Shaping a minibinder for 5-hydroxyisourate hydrolase

The target is 5-hydroxyisourate hydrolase from Bacillaceae: MSGKLTTHVLDTSIGRPASGILVELWRYEPKAGEFQKICEGRVKENGRFDKPLLEGTEMRTGRYEMLFHVYDYFQSQEVYQTEPPFYNVIPVSFGIADAAEHYHVPLLIAPGGYSTYRGS

The starting design is an 83-residue minibinder: GIRLTIEEAARLLGNPEFAEELIRAILYKNGWFDEDDPGAELFARQLLRHFRRNPEAFYNFLSYWFDANDDDYFEFDFTFRPQ

This is the structural model for those sequences.
């Protein structure tokens, strides 16, 4: 069985899931010398995707980056943000060393702060 | 178990250990973390910090998840802690 990559996003400014925030997933391709986009999607009302971002044969070792579009999310929530905003897109850079493991990368967000860690 | 109305639960911000435990239990019960996730305590503690600076966000958090248990109260068994 292969592992999975998942995320979960909570908007701490309102104490609820960050429903509809856009998340992009990128992987570094050594041959190309650059990151390439693997997928993107919007989390659901519970702050999760219906399916893992990676599963099955899509789980590969390598260098990854998730991009969380927090500025657009907070604009959709009619939350005041400066111009330019303090955060526009929050990148979370991480590695997958074992494609059989589960990787959970949750994010707490507010207009002026974020926290992440590797969950399970 | 202890029964808490949403108003009683909101007042737990003055009792950090109980508030943190309640936050963690709500997160587990509503599927934010797998059982025994080692980061759940850290996540709950970070949420408590935010909620203590913004009690309205804590009330919103409770109201969002309170419906998953009961209309009028949240029944919860706090973990034994030597005091």
């Amino acid at each position: 069985m292969s592992g999975k990559l998942t995320t979960h996003v909570l908007d701490t400014s309102i104490g609820r899931p960050a429903s509809g925030i856009l998340v992009e997933l990128w992987r570094y391709e050594p041959k190309a010398g650059e990151f390439q986009k693997i997928c993107e999607g919007r989390v659901k009302e519970n702050g999760r995707f219906d399916k893992p971002l990676l599963e099955g044969t899509e789980m590969r070792t390598g260098r990854y980056e998730m991009l969380f579009h927090v500025y657009d999310y907070f604009q959709s929530q009619e939350v005041y943000q400066t111009e330019p905003p303090f955060y526009n897109v929050i990148p979370v850079s991480f590695g997958i060393a074992d494609a059989a493991e589960h990787y959970h990368v949750p994010l707490l967000i507010a207009p002026g702060g974020y926290s992440t860690y590797r969950g399970s | 178990g202890i029964r808490l109305t949403i108003e009683e639960a909101a007042r737990l911000l003055g009792n950090p250990e109980f508030a943190e435990e309640l936050i963690r239990a709500i997160l587990y019960k509503n599927g934010w973390f797998d059982e025994d996730d080692p980061g759940a305590e850290l996540f709950a503690r970070q949420l408590l910090r935010h909620f203590r600076r913004n009690p309205e966000a804590f009330y919103n958090f409770l109201s969002y998840w309170f419906d998953a248990n009961d209309d009028d109260y949240f029944e919860f068994d706090f973990t034994f802690r030597p005091q």

The site combines strand residues of the target, including His8, Leu10, Arg16, Pro106 and Leu108, with loop residues such as Thr12 and the tail from Thr116 to Ser120. The binder meets it with a loop carrying Trp32, followed by its third and fourth helices. All structures and outcomes here come from computational prediction, and none is measured.

Each variant is compared with the parent, the best design so far. Residues belong to the binder unless marked as the target's.

The first variant is p.Asp34Trp, and predicted binding is essentially unchanged. Both side chains rest against target Ser120 from the binder's loop, so the large ring seems to find nothing extra to grip. The starting design remains the parent.

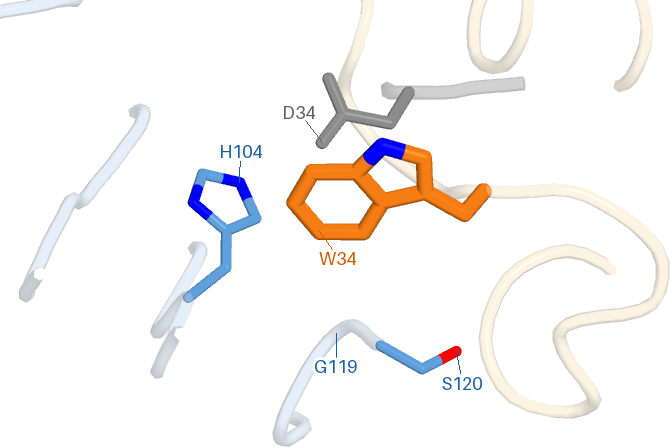
The p.Asp34Trp edit near target His104, Gly119 and Ser120, with the old side chain gray, the new one orange and target residues blue. These views use one predicted model apiece and draw its polar contacts as dashes; the text counts only contacts that most of the models share.

With p.Leu47Phe, predicted binding is reduced. In the third helix, Leu47 fits against target Leu10 and Leu108, while the variant cannot be placed reliably. Phenylalanine is also hydrophobic, so its bulk or shape is the likelier problem.

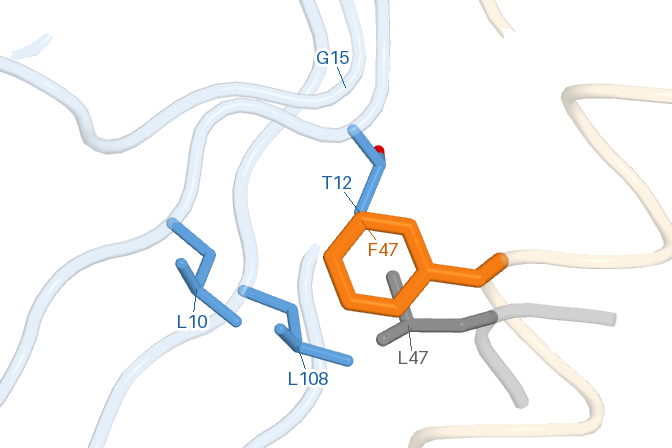
Position 47 with p.Leu47Phe, beside target Leu10, Thr12 and Leu108.

Combining p.Gly31Ile, p.Asp34Glu and p.Asp37Gly reduces predicted binding. In the parent's loop, the Gly31 backbone hydrogen-bonds to target Arg48, while Asp34 and Asp37 meet the target's tail, Asp37 bonding to its backbone. The variant's placement is uncertain. Moving a glycine could alter the loop's shape, but no edit can be singled out.

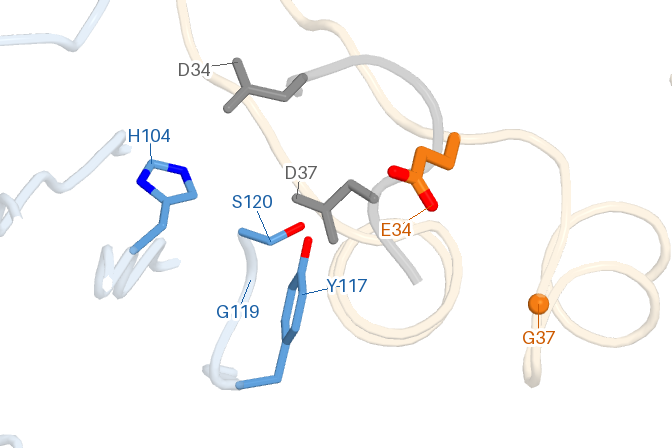
The p.Asp37Gly and p.Asp34Glu edits overlaid on the parent's pose, near target Tyr117, Gly119 and Ser120.

Predicted binding is reduced by p.Phe43Lys. The Phe43 ring, on the third helix, lies against target Pro106, Leu108 and Tyr117. Lysine yields no dependable complex, plausibly because a flexible, charged chain covers this nonpolar patch poorly.

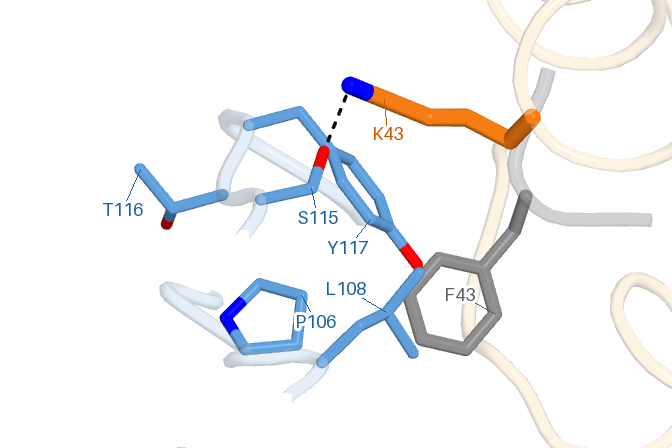
The p.Phe43Lys edit among target Pro106, Leu108 and Tyr117.

Next is p.His50Arg, which improves predicted binding. Both residues reach target Thr12 from the third helix, and elsewhere Phe33 gains contact with target Gly119. Arginine's length may let the binder settle differently, though the contacts explain little. This variant becomes the parent.

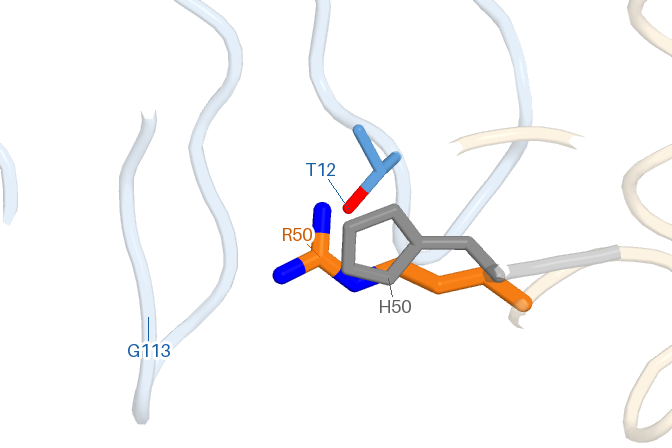
The p.His50Arg edit beside target Thr12 and Gly113.

For p.Trp32Tyr, predicted binding is reduced. Trp32 covers target His8, Val9, Leu10 and Pro106. Tyrosine keeps the backbone hydrogen bond to target His104 and adds a bond to target His8, but that histidine is now its only packing partner. Leu42 also leaves target Tyr117. In this setting, the new bond apparently cannot repay the lost packing.

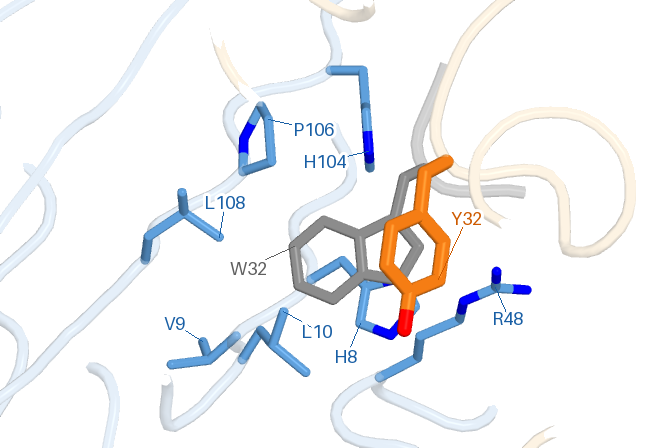
The p.Trp32Tyr edit facing target His8, Val9, Leu10 and Pro106.

Together, p.Asn30Asp, p.Trp32Ser and p.Phe43His reduce predicted binding sharply. Asn30, in the second helix, only grazes the target, but Trp32 and Phe43 cover much of its strand surface. No convincing pose emerges, probably because both give way to smaller, more polar residues.

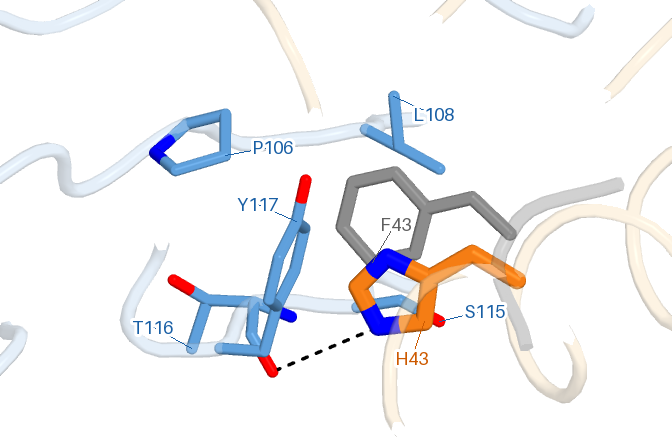
The p.Phe43His edit near target Pro106, Leu108 and Tyr117.

The set p.Phe33Asn, p.Gln46Asn and p.Phe61Gln leaves predicted binding greatly reduced. In the parent, Phe33 touches target Pro106 and Gly119, Gln46 hydrogen-bonds to target Ser115, and Phe61 lies over target Gly15 from the fourth helix. The variant has no trustworthy placement. Lost aromatic surface and the shorter reach at 46 could both contribute.

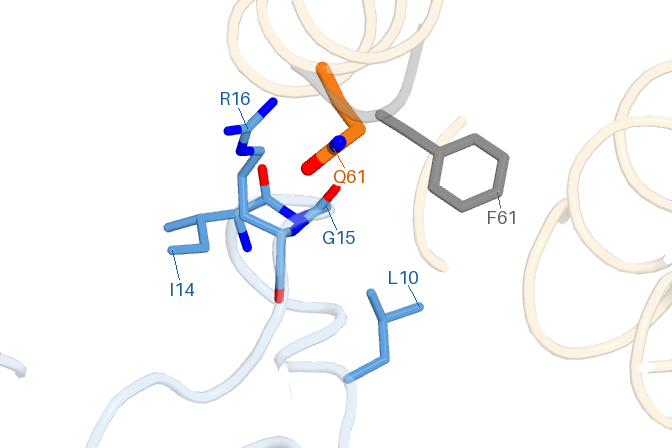
The p.Phe61Gln edit superimposed on the parent's pose, by target Leu10, Gly15 and Arg16.

A large reduction in predicted binding follows p.Gly31Asp, p.Phe61Gly and p.Ser63Ala. Gly31 and Ser63 only brush the target in this parent, whereas Phe61 both covers target Gly15 and bonds to it backbone to backbone. The new pose is unresolved. Glycine at 61 is a reasonable suspect, since it removes the ring and tends to loosen helices.

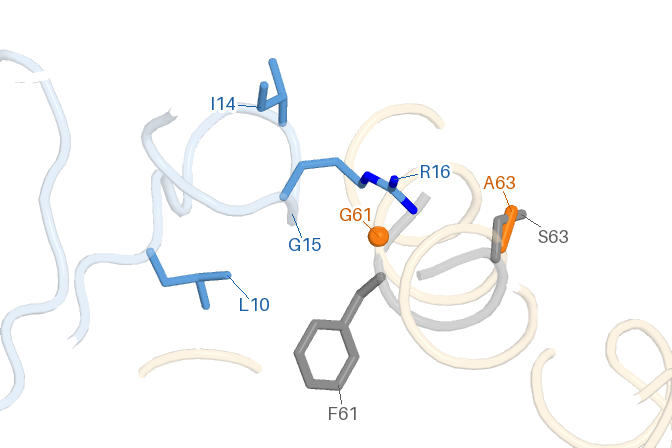
The p.Phe61Gly and p.Ser63Ala edits on the parent's pose, near target Ile14, Gly15 and Arg16.

With p.Trp32Ile, p.Gly39Trp and p.Phe43Ile, predicted binding is reduced. Branched chains replace the rings that cover the target's strands, and a bulky residue arrives where Gly39 skims target Tyr117. The complex is poorly defined. Hydrophobicity alone may not suffice at 32 and 43, although crowding at 39 could also be responsible.

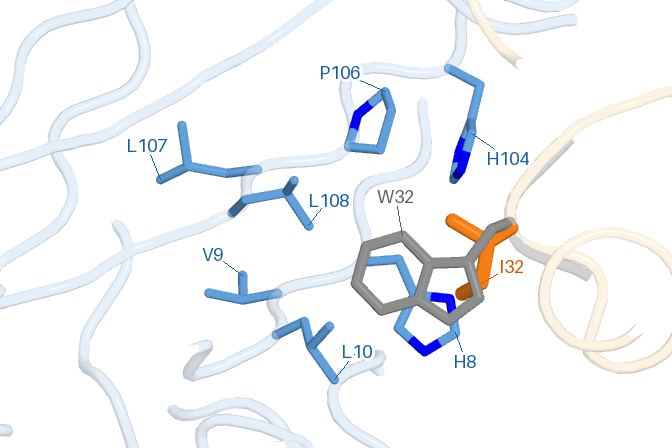
The p.Trp32Ile edit placed on the parent's pose, against target His8, Val9, Leu10 and Pro106.

The edits p.Pro38Ala, p.Phe51His and p.Ser63His reduce predicted binding. Pro38 and Ser63 hardly meet the target, while Phe51 sits on target Gly15 from the third helix. With no reliable model, a more polar ring at 51 and a floppier loop at 38 are both possible explanations.

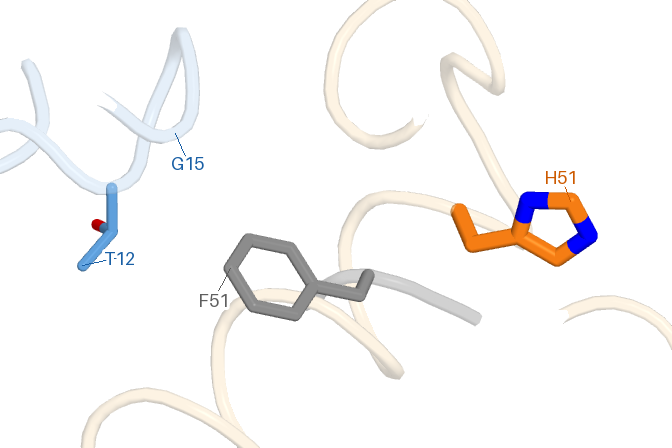
The p.Phe51His edit beside target Thr12 and Gly15.

Predicted binding is strongly reduced by p.Leu47His, p.Arg50Ala and p.Asn60Arg. The parent's Leu47 meets target Leu10, Thr12 and Leu108, Arg50 also touches that threonine, and Asn60 hydrogen-bonds to target Ile14 and Arg16. The variant does not dock convincingly. A polar ring among leucines, a shortened side chain and a positive charge near a target arginine might each cost something.

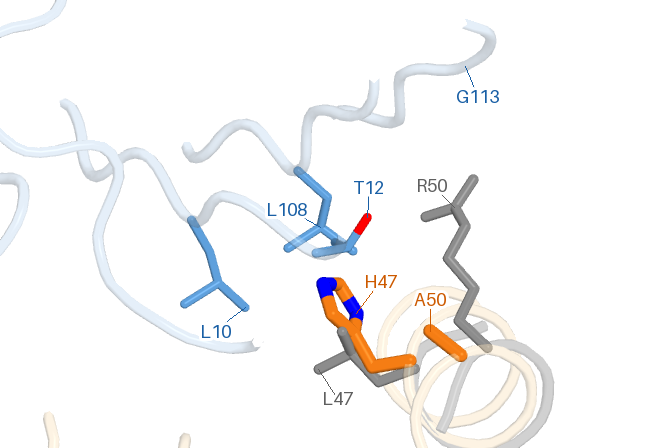
The p.Leu47His and p.Arg50Ala edits overlaid on the parent's pose, with target Leu10, Thr12 and Leu108.

On its own, p.Asn60Met reduces predicted binding. From the fourth helix, the Asn60 amide bonds to the backbone of target Ile14. Methionine cannot supply that bond, which may be why its pose is uncertain.

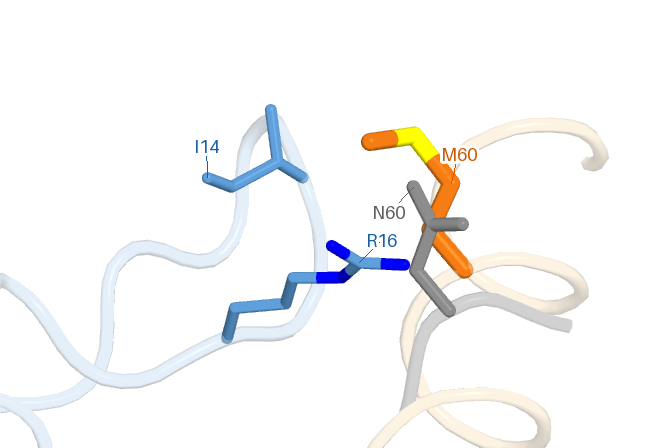
The p.Asn60Met edit next to target Ile14 and Arg16.

The charge reversal p.Asp67Arg leaves predicted binding reduced. Asp67, further along that helix, forms a salt bridge with target Arg16. The variant lacks a clear placement, consistent with attraction turning into repulsion.

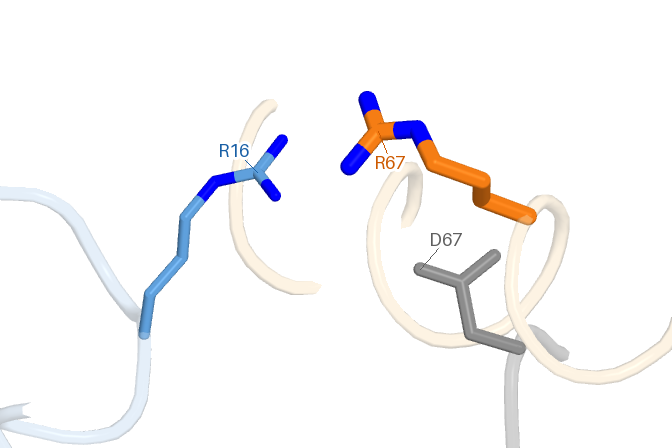
The p.Asp67Arg edit opposite target Arg16.

Combining p.Asn30Leu, p.Trp32Tyr and p.Phe33Ile greatly improves predicted binding. Leu30 remains marginal to the interface. Tyr32 again hydrogen-bonds to target His8, but now also keeps the packing on target Val9 and Leu10. Ile33 rests on target Tyr117, where Phe33 met target Pro106 and Gly119. Gly31 gains a backbone bond to target His104, and Asp37 bonds to and leans on target Tyr117, which Leu42 leaves.

Since tyrosine alone lowered predicted binding, its new neighbors probably help the loop seat it, though their separate roles are unknown. All three edits enter the parent.

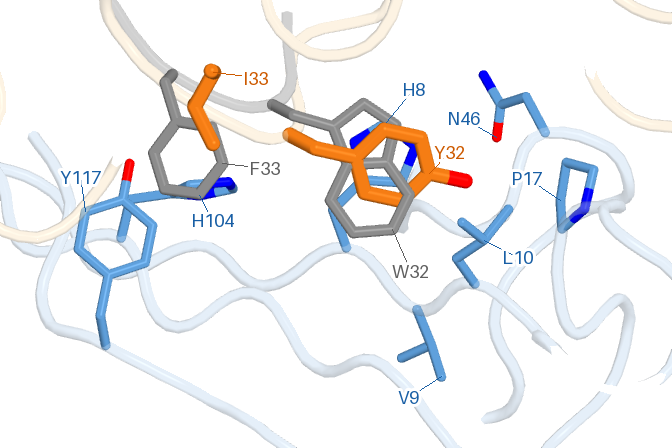
The p.Trp32Tyr and p.Phe33Ile edits with target His8, Leu10, His104 and Tyr117.

With p.Leu4Val, p.Asp34Gly and p.Leu47Ala, predicted binding is improved. Position 4 has no lasting target contact either way. Asp34 only skimmed the target's tail, whereas the Gly34 backbone hydrogen-bonds to target Tyr117. Ala47 keeps target Leu108 but gives up target Leu10 and Thr12, while Phe43 gains target Leu107 and Phe51 gains target Thr12. A more pliable loop and a closer-sitting helix could each help. This variant is the new parent.

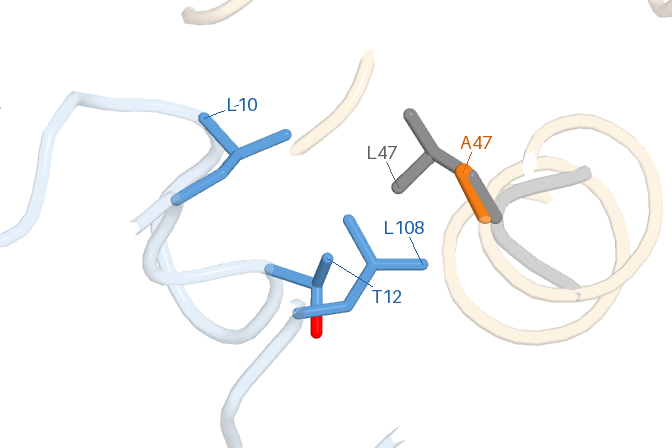
The p.Leu47Ala edit facing target Leu10, Thr12 and Leu108.

The set p.Tyr32Phe, p.Ala47Glu and p.Phe61Leu reduces predicted binding substantially. Phe32 keeps the packing but, lacking a hydroxyl, loses the bond to target His8. Leu61 retains the contacts of Phe61. Glu47 gains a hydrogen bond to target Ser115, yet Gln46 loses contact with that serine, and Phe43 slips off target Pro106 and Leu107. The missing hydroxyl and a charge beside target Leu108 are both plausible costs.

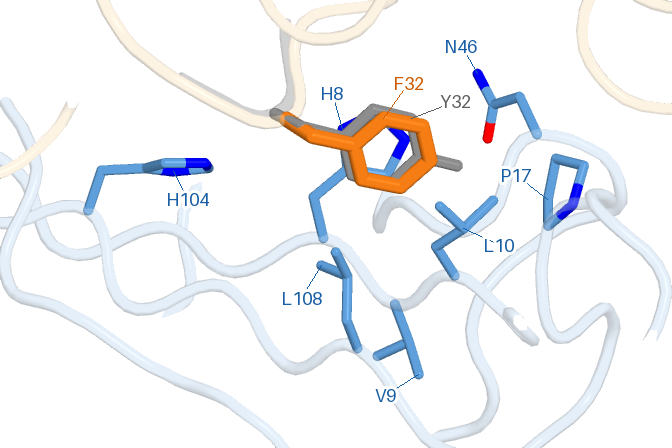
The p.Tyr32Phe edit near target His8, Val9 and Leu10.

For p.Glu17Arg, predicted binding is reduced. Neither residue at this second-helix position makes steady contact with the target. Asn60 loses its packing on target Arg16, but the contacts do not explain how a distant edit causes that.

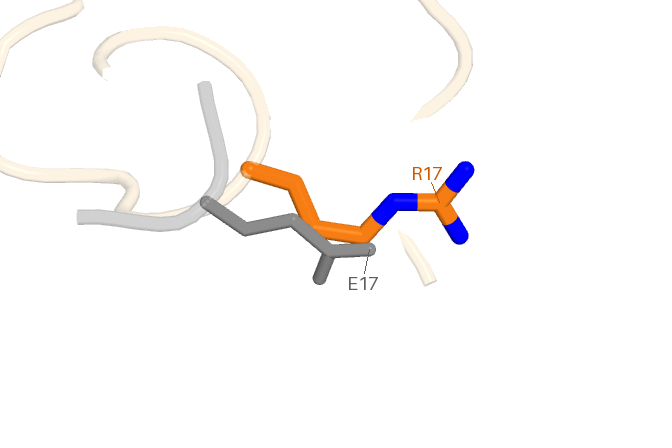
The p.Glu17Arg edit, with no target residue close enough to show.

The best design carries p.Leu4Val, p.Asn30Leu, p.Trp32Tyr, p.Phe33Ile, p.Asp34Gly, p.Leu47Ala and p.His50Arg. Its interface is confidently modelled, and predicted binding is greatly improved over the start.

Its sequence is: GIRVTIEEAARLLGNPEFAEELIRAILYKLGYIGEDDPGAELFARQALRRFRRNPEAFYNFLSYWFDANDDDYFEFDFTFRPQ

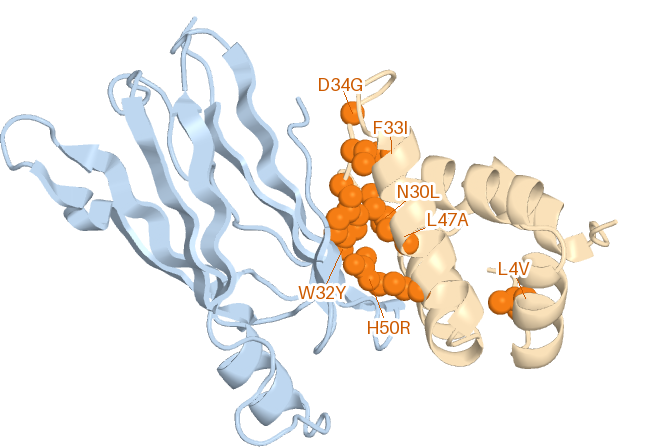
The final complex, with the target pale blue, the binder pale orange and side chains that differ from the start as orange spheres.

The predictions favor aromatic rings on this target's strands: Phe43 over target Pro106, Leu108 and Tyr117, and Tyr32 over target His8, Val9 and Leu10, the latter only in company with Leu30 and Ile33. Phe51 and Phe61 cover target Gly15, though neither was edited alone. Position 47 appears to suit a small or medium aliphatic side chain.

Around that packing, the models favor well-placed polar groups: Asn60 for the backbone of target Ile14, an acid at 67 for target Arg16, and Gly34 and Asp37 along the target's tail. Arg50 is preferred over histidine, and in the best design it reaches target Thr12, Tyr114 and Ser115. The predictions argue against a ring at 47, methionine at 60, positive charge at 17, 43 or 67, and combinations that strip the aromatic side chains from the interface.